# Minibinder variants against a DUF4440 protein

The target, a DUF4440 domain-containing protein from Betaproteobacteria: MPMNLDPDLTAAVRHLIDSGCHYRMEALAACYAPDLRIVMVSENGETLTFDYAQNLAFFQSLKDAGAAPLNTAVIFNHAEAHEGIGYVSATRRMDLGQGEKRIVFTLMLRHDGARWQVFREHAVITGAASLLSKGNP

The starting binder, 66 residues long: NEFTRSESIEAALRHALRKLREDLTEPVKALARIIVFVISSLGSPGMDHYEEIEELIRQVEELIAQ

Predicted starting complex, target first:
């Protein structure tokens, strides 16, 4: 049974993904709260934590290097809003040279009265993407 | 048109390496650590250009350690 997918949250996350994948840096910066913390977990369990400025600097470095647009495909597993806090689980696929990797993102968003902004992100990199569970973004 | 992902990875690493060779301040090192972590997490020994990417990672990590 599909979970309740809040349409404003899924639209906000799609906008974030589009903005980042095409290196639209001003739009991307507006999708995050200044108190952002991201925890990324590699396949072997190593972790790295980074903040708002570091996240934007990463995307800016890809843009400056002339990197191709990233894959915008996303499957929403959950999207729930409660009292100005959003909770989103999404699965994305990325291929940086070793075949498609599946990344499961947990995003916490805060609504400031005008827009949803991500203030917590937990990204877990897993093995090869499953074609049998693939949704159409 | 899209570029190959291996070429984009090499370009990002070479950019980080150039910045580190010019400036070994903590902000530049922190950015380089993120680039290496993401690429190492999403790369593998079997991909095209992996030996070049591994060497670039090693050089970046060496400068970060300074």
């Amino acid at each position: 049974m599909p979970m309740n997918l809040d349409p404003d949250l899924t639209a906000a996350v799609r906008h974030l993904i589009d903005s980042g994948c095409h290196y639209r840096m001003e739009a991307l910066a507006a999708c995050y709260a200044p108190d952002l913390r991201i925890v990324m977990v590699s396949e072997n369990g190593e972790t790295l934590t980074f903040d708002y400025a570091q996240n934007l600097a990463f995307f800016q470095s890809l843009k400056d290097a002339g990197a191709a647009p990233l894959n915008t495909a996303v499957i929403f597993n959950h999207a729930e809003a409660h009292e100005g806090i959003g909770y989103v689980s999404a699965t994305r696929r990325m291929d940086l040279g070793q075949g498609e990797k599946r990344i499961v993102f947990t995003l916490m968003l805060r609504h400031d009265g005008a827009r949803w902004q991500v203030f917590r992100e937990h990204a877990v990199i897993t093995g090869a993407a499953s074609l049998l569970s693939k949704g159409n973004p | 048109n899209e570029f190959t992902r291996s070429e984009s990875i090499e370009a990002a690493l070479r950019h980080a390496l150039r910045k580190l060779r010019e400036d070994l301040t903590e902000p530049v090192k922190a950015l380089a650590r993120i680039i290496v972590f993401v690429i190492s997490s999403l790369g593998s020994p079997g991909m095209d250009h992996y030996e070049e990417i591994e060497e670039l990672i090693r050089q970046v990590e060496e400068l970060i350690a300074q």

The site on the target combines a helix running through Gln54, Phe58, Leu62 and Ala65, strands carrying Met40, Leu48, Phe50, Met94 and Ile125, and loops around Ala67 and Leu96. The binder's helix 1 lies against the loops and the end of the target helix, while its helix 2 spans the target helix and the strands.

Nothing here has been assayed: all structures and effects on binding are a model's predictions. Each step edits the template, meaning the best design so far, and is compared with it.

## The surface around the target helix and Leu48

Step 1, I34N, is predicted to be damaging. The binder's Ile34 sits among target Leu48, Phe50, Gln54 and Phe58, and with asparagine there the binder has no reliable placement. A polar amide probably gives up its water without finding good partners in this largely hydrophobic patch.

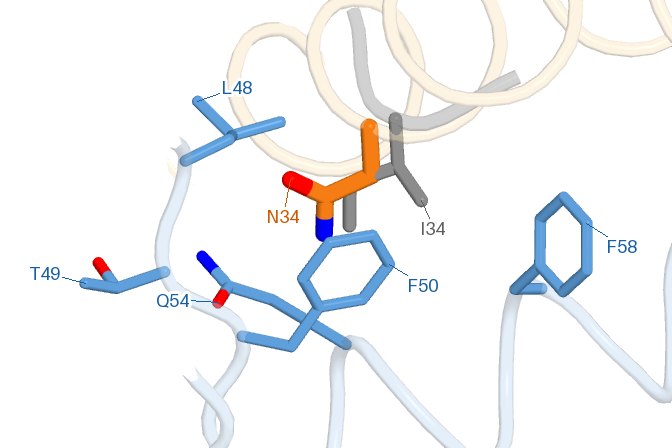
I34N beside target Leu48, Phe50, Gln54 and Phe58, with the old side chain gray, the new one orange and target residues blue. These views use one predicted model apiece and draw its polar contacts as dashes; the text follows the consensus of the predictions, so the two can differ.

Step 2 makes A11F/L31W, and the prediction is that the pair is damaging. Binder Ala11 rests on target Ala65 and binder Leu31 on target Ala57, but the variant's position is uncertain. Two large rings may crowd the target helix, although the blame cannot be assigned to either one.

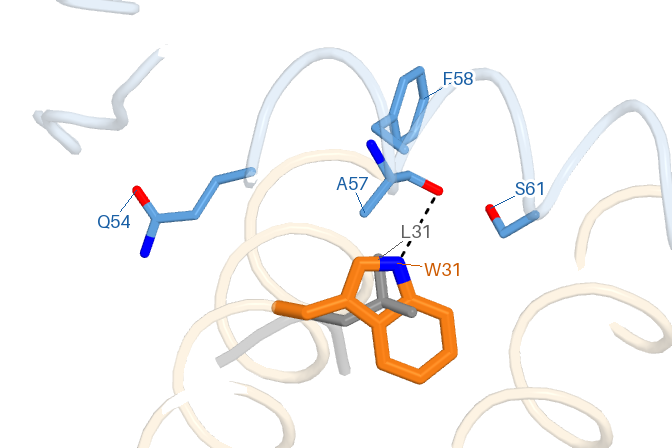
L31W near target Gln54, Ala57, Phe58 and Ser61.

In step 3, F37A is predicted to be damaging, so the starting design remains the template. The binder's Phe37 covers target Met40, Glu46, Thr47 and Leu48, whereas the alanine variant yields no dependable complex. A methyl group presumably leaves bare much of the strand surface that the ring buries.

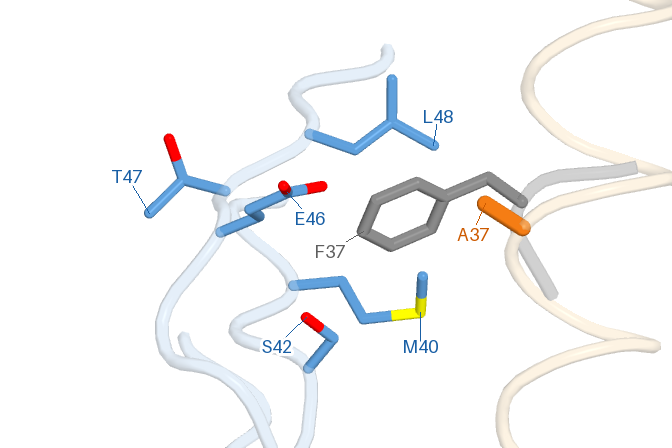
F37A over target Met40, Ser42, Glu46, Thr47 and Leu48.

## Helix 1 and the binder's N-terminus

Step 4, A12V, is predicted to be strongly advantageous and becomes the template. Binder Ala12 only grazes target Leu62 and Ala65, while valine settles against both. Its two extra methyl groups seem to fill a small nonpolar gap between the helices. Elsewhere, binder Phe3 gains a contact with target Gly66.

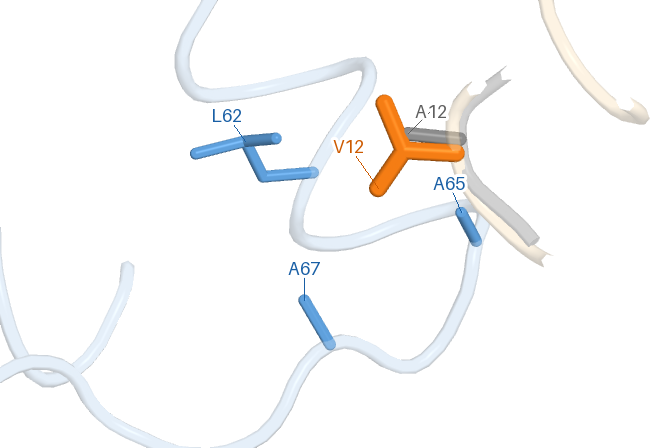
A12V facing target Leu62, Ala65 and Ala67.

F3L, in step 5, is predicted to be advantageous and is carried forward. Both side chains reach from the binder's N-terminal loop to target Gly66, and binder Ala11 regains its contact with target Ala65. The smaller leucine may let helix 1 seat more comfortably, but the contact at position 3 does not itself explain the gain.

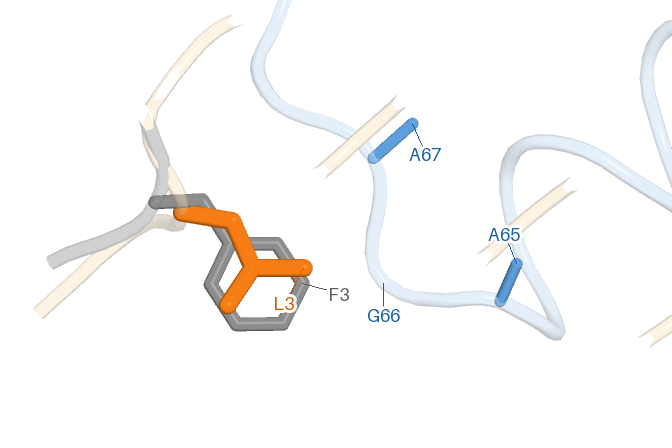
F3L next to target Ala65, Gly66 and Ala67.

## The middle of helix 2

Step 6 introduces F37K, which is predicted to be severely damaging. In the template, Phe37 spreads across target Met40, Ser42, Glu46, Thr47 and Leu48; the lysine variant cannot be placed with confidence. Lysine might in principle pair with target Glu46, yet this result and F37A together suggest that the surface favors a broad, nonpolar side chain.

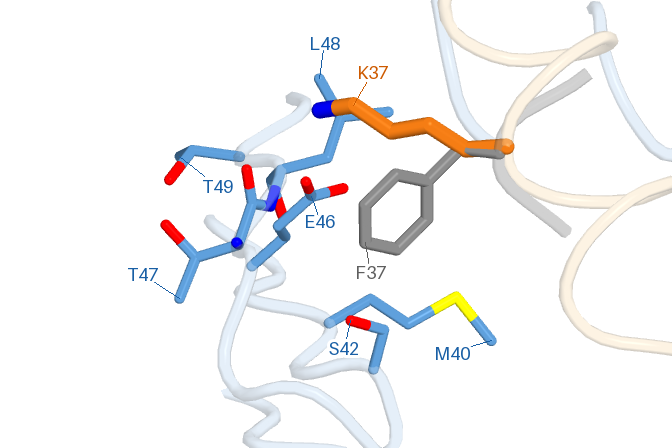
F37K, laid onto the earlier design's pose, with target Met40, Ser42, Glu46, Thr47 and Leu48.

For I35F in step 7, the predicted effect is strongly damaging. Binder Ile35 touches target Phe58, and phenylalanine extends to target Ser61 and Leu62 as well. However, binder Val12 loses its contact with target Ala65. The ring may act as a wedge that lifts helix 1, showing how a residue can touch more of the target while the overall fit suffers.

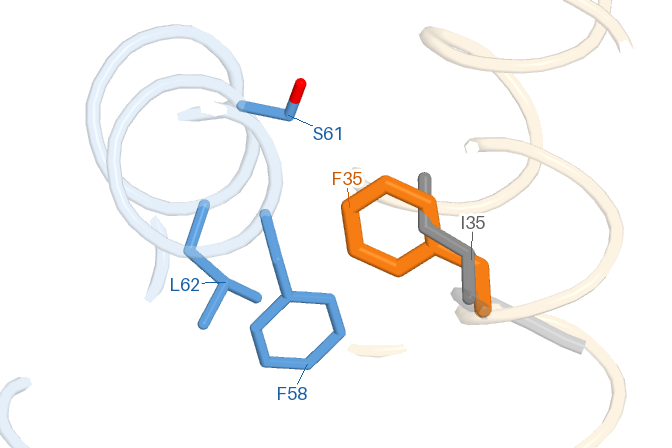
I35F against target Phe58, Ser61 and Leu62.

## Around the target's Leu96 loop

Step 8, R5P, is predicted to be advantageous and joins the template. Binder Arg5 leans on target Asp95 and Leu96, making both a salt bridge and a hydrogen bond to the backbone of that aspartate. Proline keeps only the contact with target Leu96, while the backbone of binder Gly46 gains a hydrogen bond to target Gln98. An exposed salt bridge is often worth little, and proline suits the first turn of a helix, so a stiffer start to helix 1 may outweigh the loss.

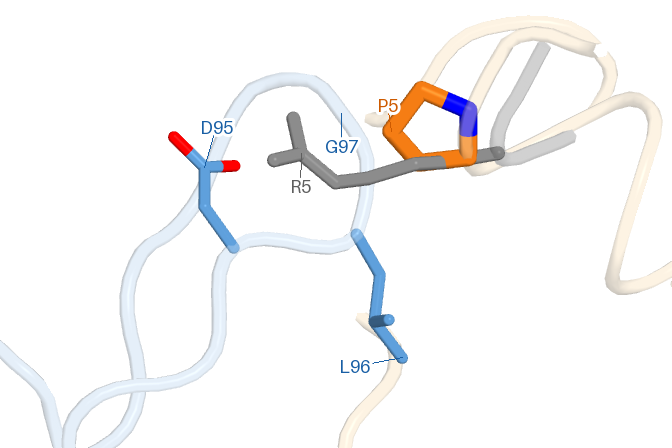
R5P beside target Asp95, Leu96 and Gly97.

Step 9 combines L42I/G46L and is predicted to be tolerated, leaving the template unchanged. Binder Leu42 meets target Met94, Lys101, Ile103 and Ile125; isoleucine keeps the first two and trades the others for target Leu96. At binder position 46, the backbone hydrogen bond to target Gln98 gives way to a glancing touch, and binder Met47 leaves target Leu96. The region appears able to rearrange at little net cost.

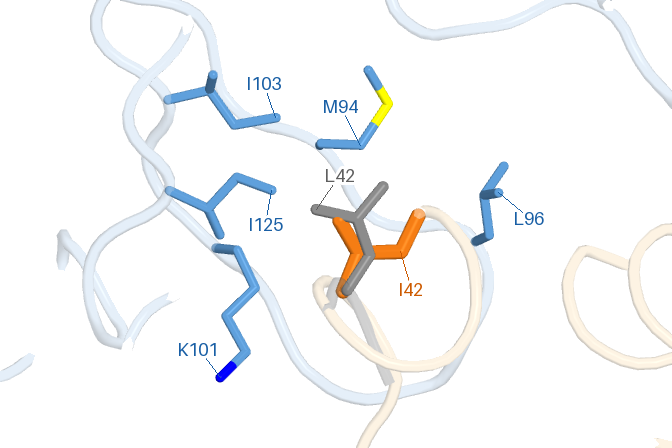
L42I among target Met94, Leu96, Lys101, Ile103 and Ile125.

In step 10, L31V/D48P is predicted to be advantageous, and both edits are kept. Binder Leu31 lies on target Ala57 and Phe58, while the shorter valine reaches only the alanine. Binder Asp48 has no lasting contact, but proline there meets target Gly97, and binder Met47 picks up target Gln98. Proline may steady the loop after helix 2, though the two edits cannot be credited separately.

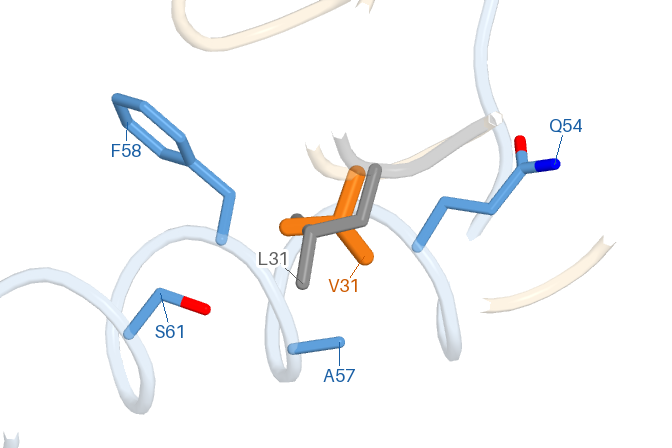
L31V near target Gln54, Ala57, Phe58 and Ser61.

S40K, step 11, is predicted to be tolerated with no clear change, and the template stands. Neither serine nor lysine at this helix 2 position holds a steady contact with the target. Binder Ser41 loses a backbone hydrogen bond to target Lys101 and binder Met47 parts from target Gln98, apparently with little consequence.

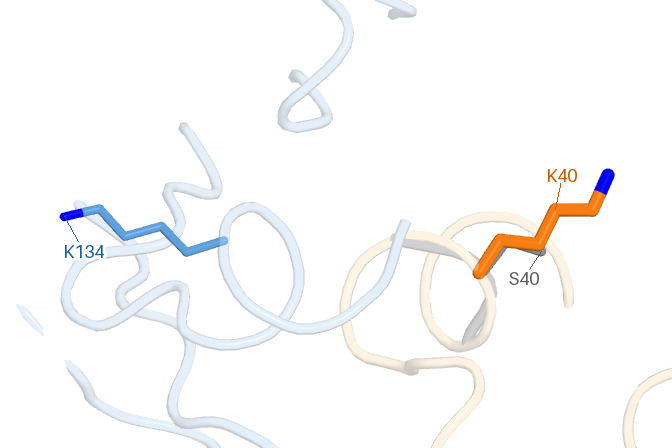
S40K with target Lys134.

Step 12 makes S40K/G43I, which is predicted to be advantageous and becomes the template. Binder Lys40 still has no steady partner, and Ile43, like the glycine it replaces, only brushes target Leu96 and Lys101. Binder Ser41 gains target Ile125 but loses its backbone bond to target Lys101, and binder Ile9 and Leu42 both lose target Leu96. Since S40K alone is neutral, the gain points to G43I or to the combination. The contacts do not account for it; replacing glycine may simply restrain the end of helix 2.

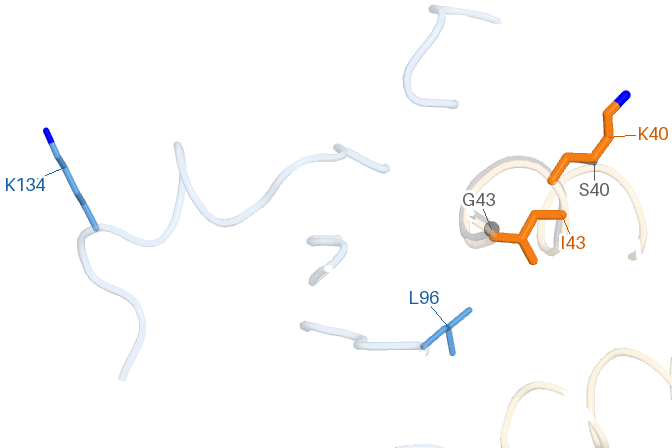
S40K/G43I with target Leu96 and Lys134.

## The edges of the interface

The E26D/S41Q pair in step 13 is predicted to be tolerated and is not adopted. Binder position 26 makes no stable contact with either acid. Binder Gln41 keeps the serine's contact with target Ile125, adds target Ser42, and forms hydrogen bonds to the backbone of target Glu43 and, through its own backbone, to target Lys101. Binder Ala11 and Met47 regain target Ala65 and Gln98 respectively, while binder Leu42 loses target Lys101. The new polar bonds may do little more than replace bonds to water.

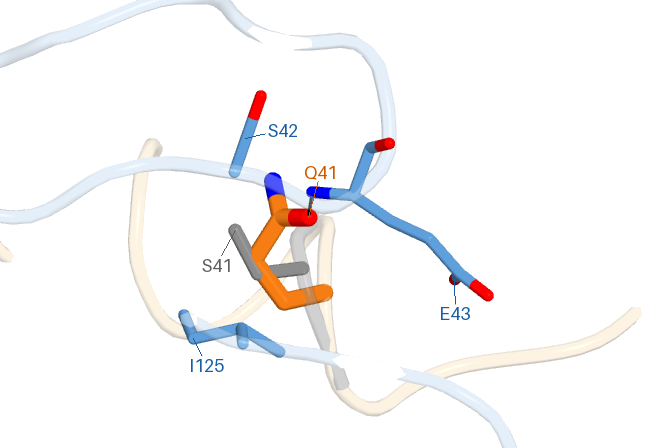
S41Q beside target Ser42, Glu43 and Ile125.

Step 14, L3I, is predicted to be tolerated, so leucine stays. In this template binder Leu3 only skims target Gly66 and Ala68. Isoleucine sits more firmly on the latter and binder Met47 reaches target Gln98, but binder Ser8 slips off target Ala67. These small shifts plausibly cancel.

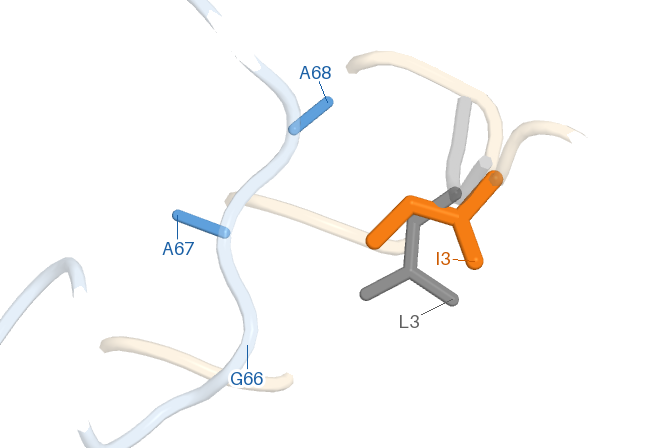
L3I next to target Gly66, Ala67 and Ala68.

With E10L in step 15, the prediction is a tolerated change, and it is not carried forward. Neither glutamate nor leucine at this helix 1 position engages the target, and the only contact gained is between binder Met47 and target Gln98. Added hydrophobic surface is unlikely to help where there is nothing to bury it against.

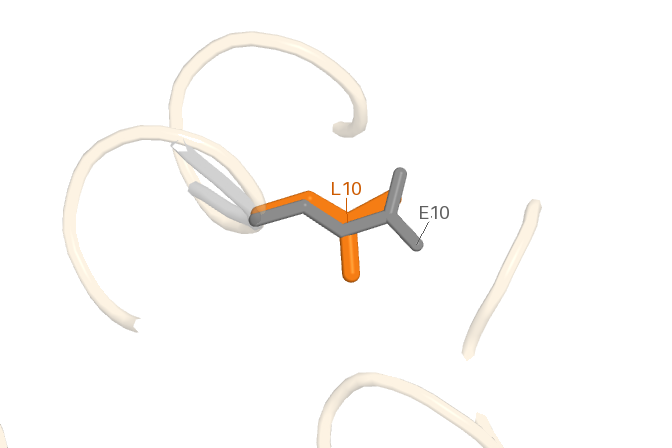
E10L, with no target residue close enough to be drawn.

## The last turns of helix 2

Step 16, L42D, is predicted to be severely damaging. Binder Leu42 lies against target Met94 and Lys101, and no trustworthy arrangement emerges with aspartate. The nearby target lysine does not rescue it, probably because a short carboxylate would be partly buried among nonpolar side chains. That reading fits the tolerance of isoleucine here in step 9.

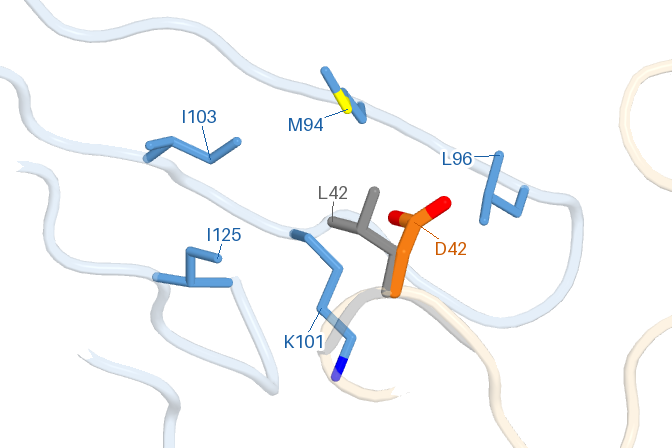
L42D, laid onto the earlier design's pose, among target Met94, Leu96, Lys101, Ile103 and Ile125.

In step 17, I39T/S41N is predicted to be tolerated, without displacing the template. Binder position 39 has no persistent target contact before or after. Binder Asn41 retains target Ile125, adds target Ser42 and bonds to the backbone of target Glu43, much as glutamine does. Binder Ala30 gains target Gln54, while binder Val38 loses target Phe58. Again, an extra hydrogen bond at this edge comes with no net benefit.

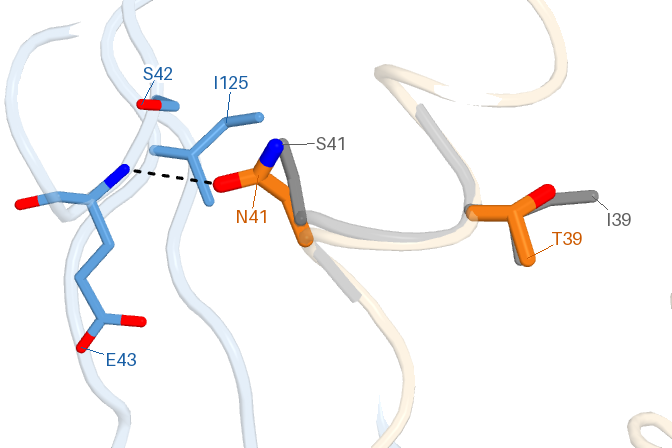
I39T/S41N with target Ser42, Glu43 and Ile125.

Step 18 tries V38M, which is predicted to be tolerated, and valine is retained. Both residues lie against target Met40 and Phe58. Methionine is longer but flexible, so it can probably adapt to the same space without improving the fit.

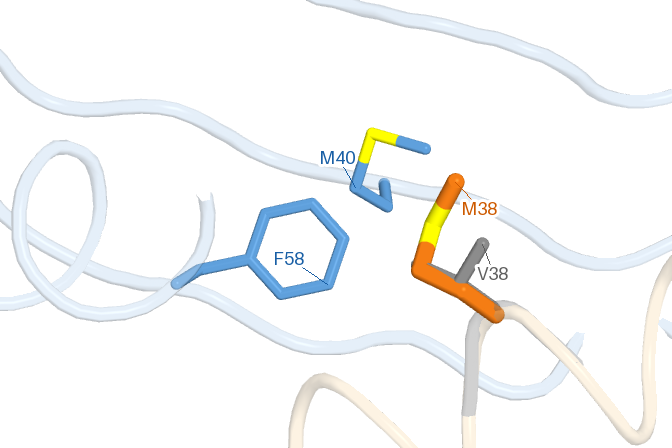
V38M against target Met40 and Phe58.

## The interface as a whole

The best design is the template from step 12: NELTPSESIEAVLRHALRKLREDLTEPVKAVARIIVFVIKSLISPGMPHYEEIEELIRQVEELIAQ

It carries F3L/R5P/A12V/L31V/S40K/G43I/D48P. Together these edits are predicted to be strongly advantageous over the start, and the interface is modelled with confidence.

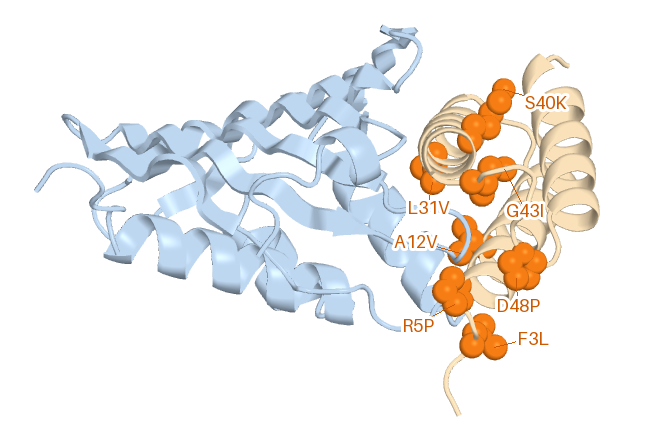
The whole final complex, with the target pale blue, the binder pale orange and side chains that differ from the start as orange spheres.

The predictions favor a hydrophobic face on binder helix 2. Ile34 supplies an aliphatic side chain to target Leu48, Phe50 and Phe58, and binder Phe37 lays a broad ring over the strands at target Met40 and Glu46 to Leu48. Binder Val31, Ile35 and Val38 meet the target helix with moderately sized nonpolar groups, and methionine is also accepted at 38. Binder position 42 suits leucine or isoleucine beside target Met94.

On binder helix 1, the predictions favor valine at 12 to reach target Leu62 and Ala65, and proline at 5 against target Leu96. Binder Ser8 bonds to the backbone of target Ala68 and binder His15 rests on target Ser61, Asp64 and Ala65, though neither is varied here. Leucine or isoleucine suits binder position 3, and less flexible residues in the loop after helix 2 may help, although that evidence comes from paired edits.

The changes to avoid, on these predictions, are a polar or charged residue at binder position 34, 37 or 42, loss of the ring at 37, and aromatic bulk at 35 or at 11 and 31 together. Closing a small nonpolar gap is expected to do more for binding to this target than adding hydrogen bonds at the rim.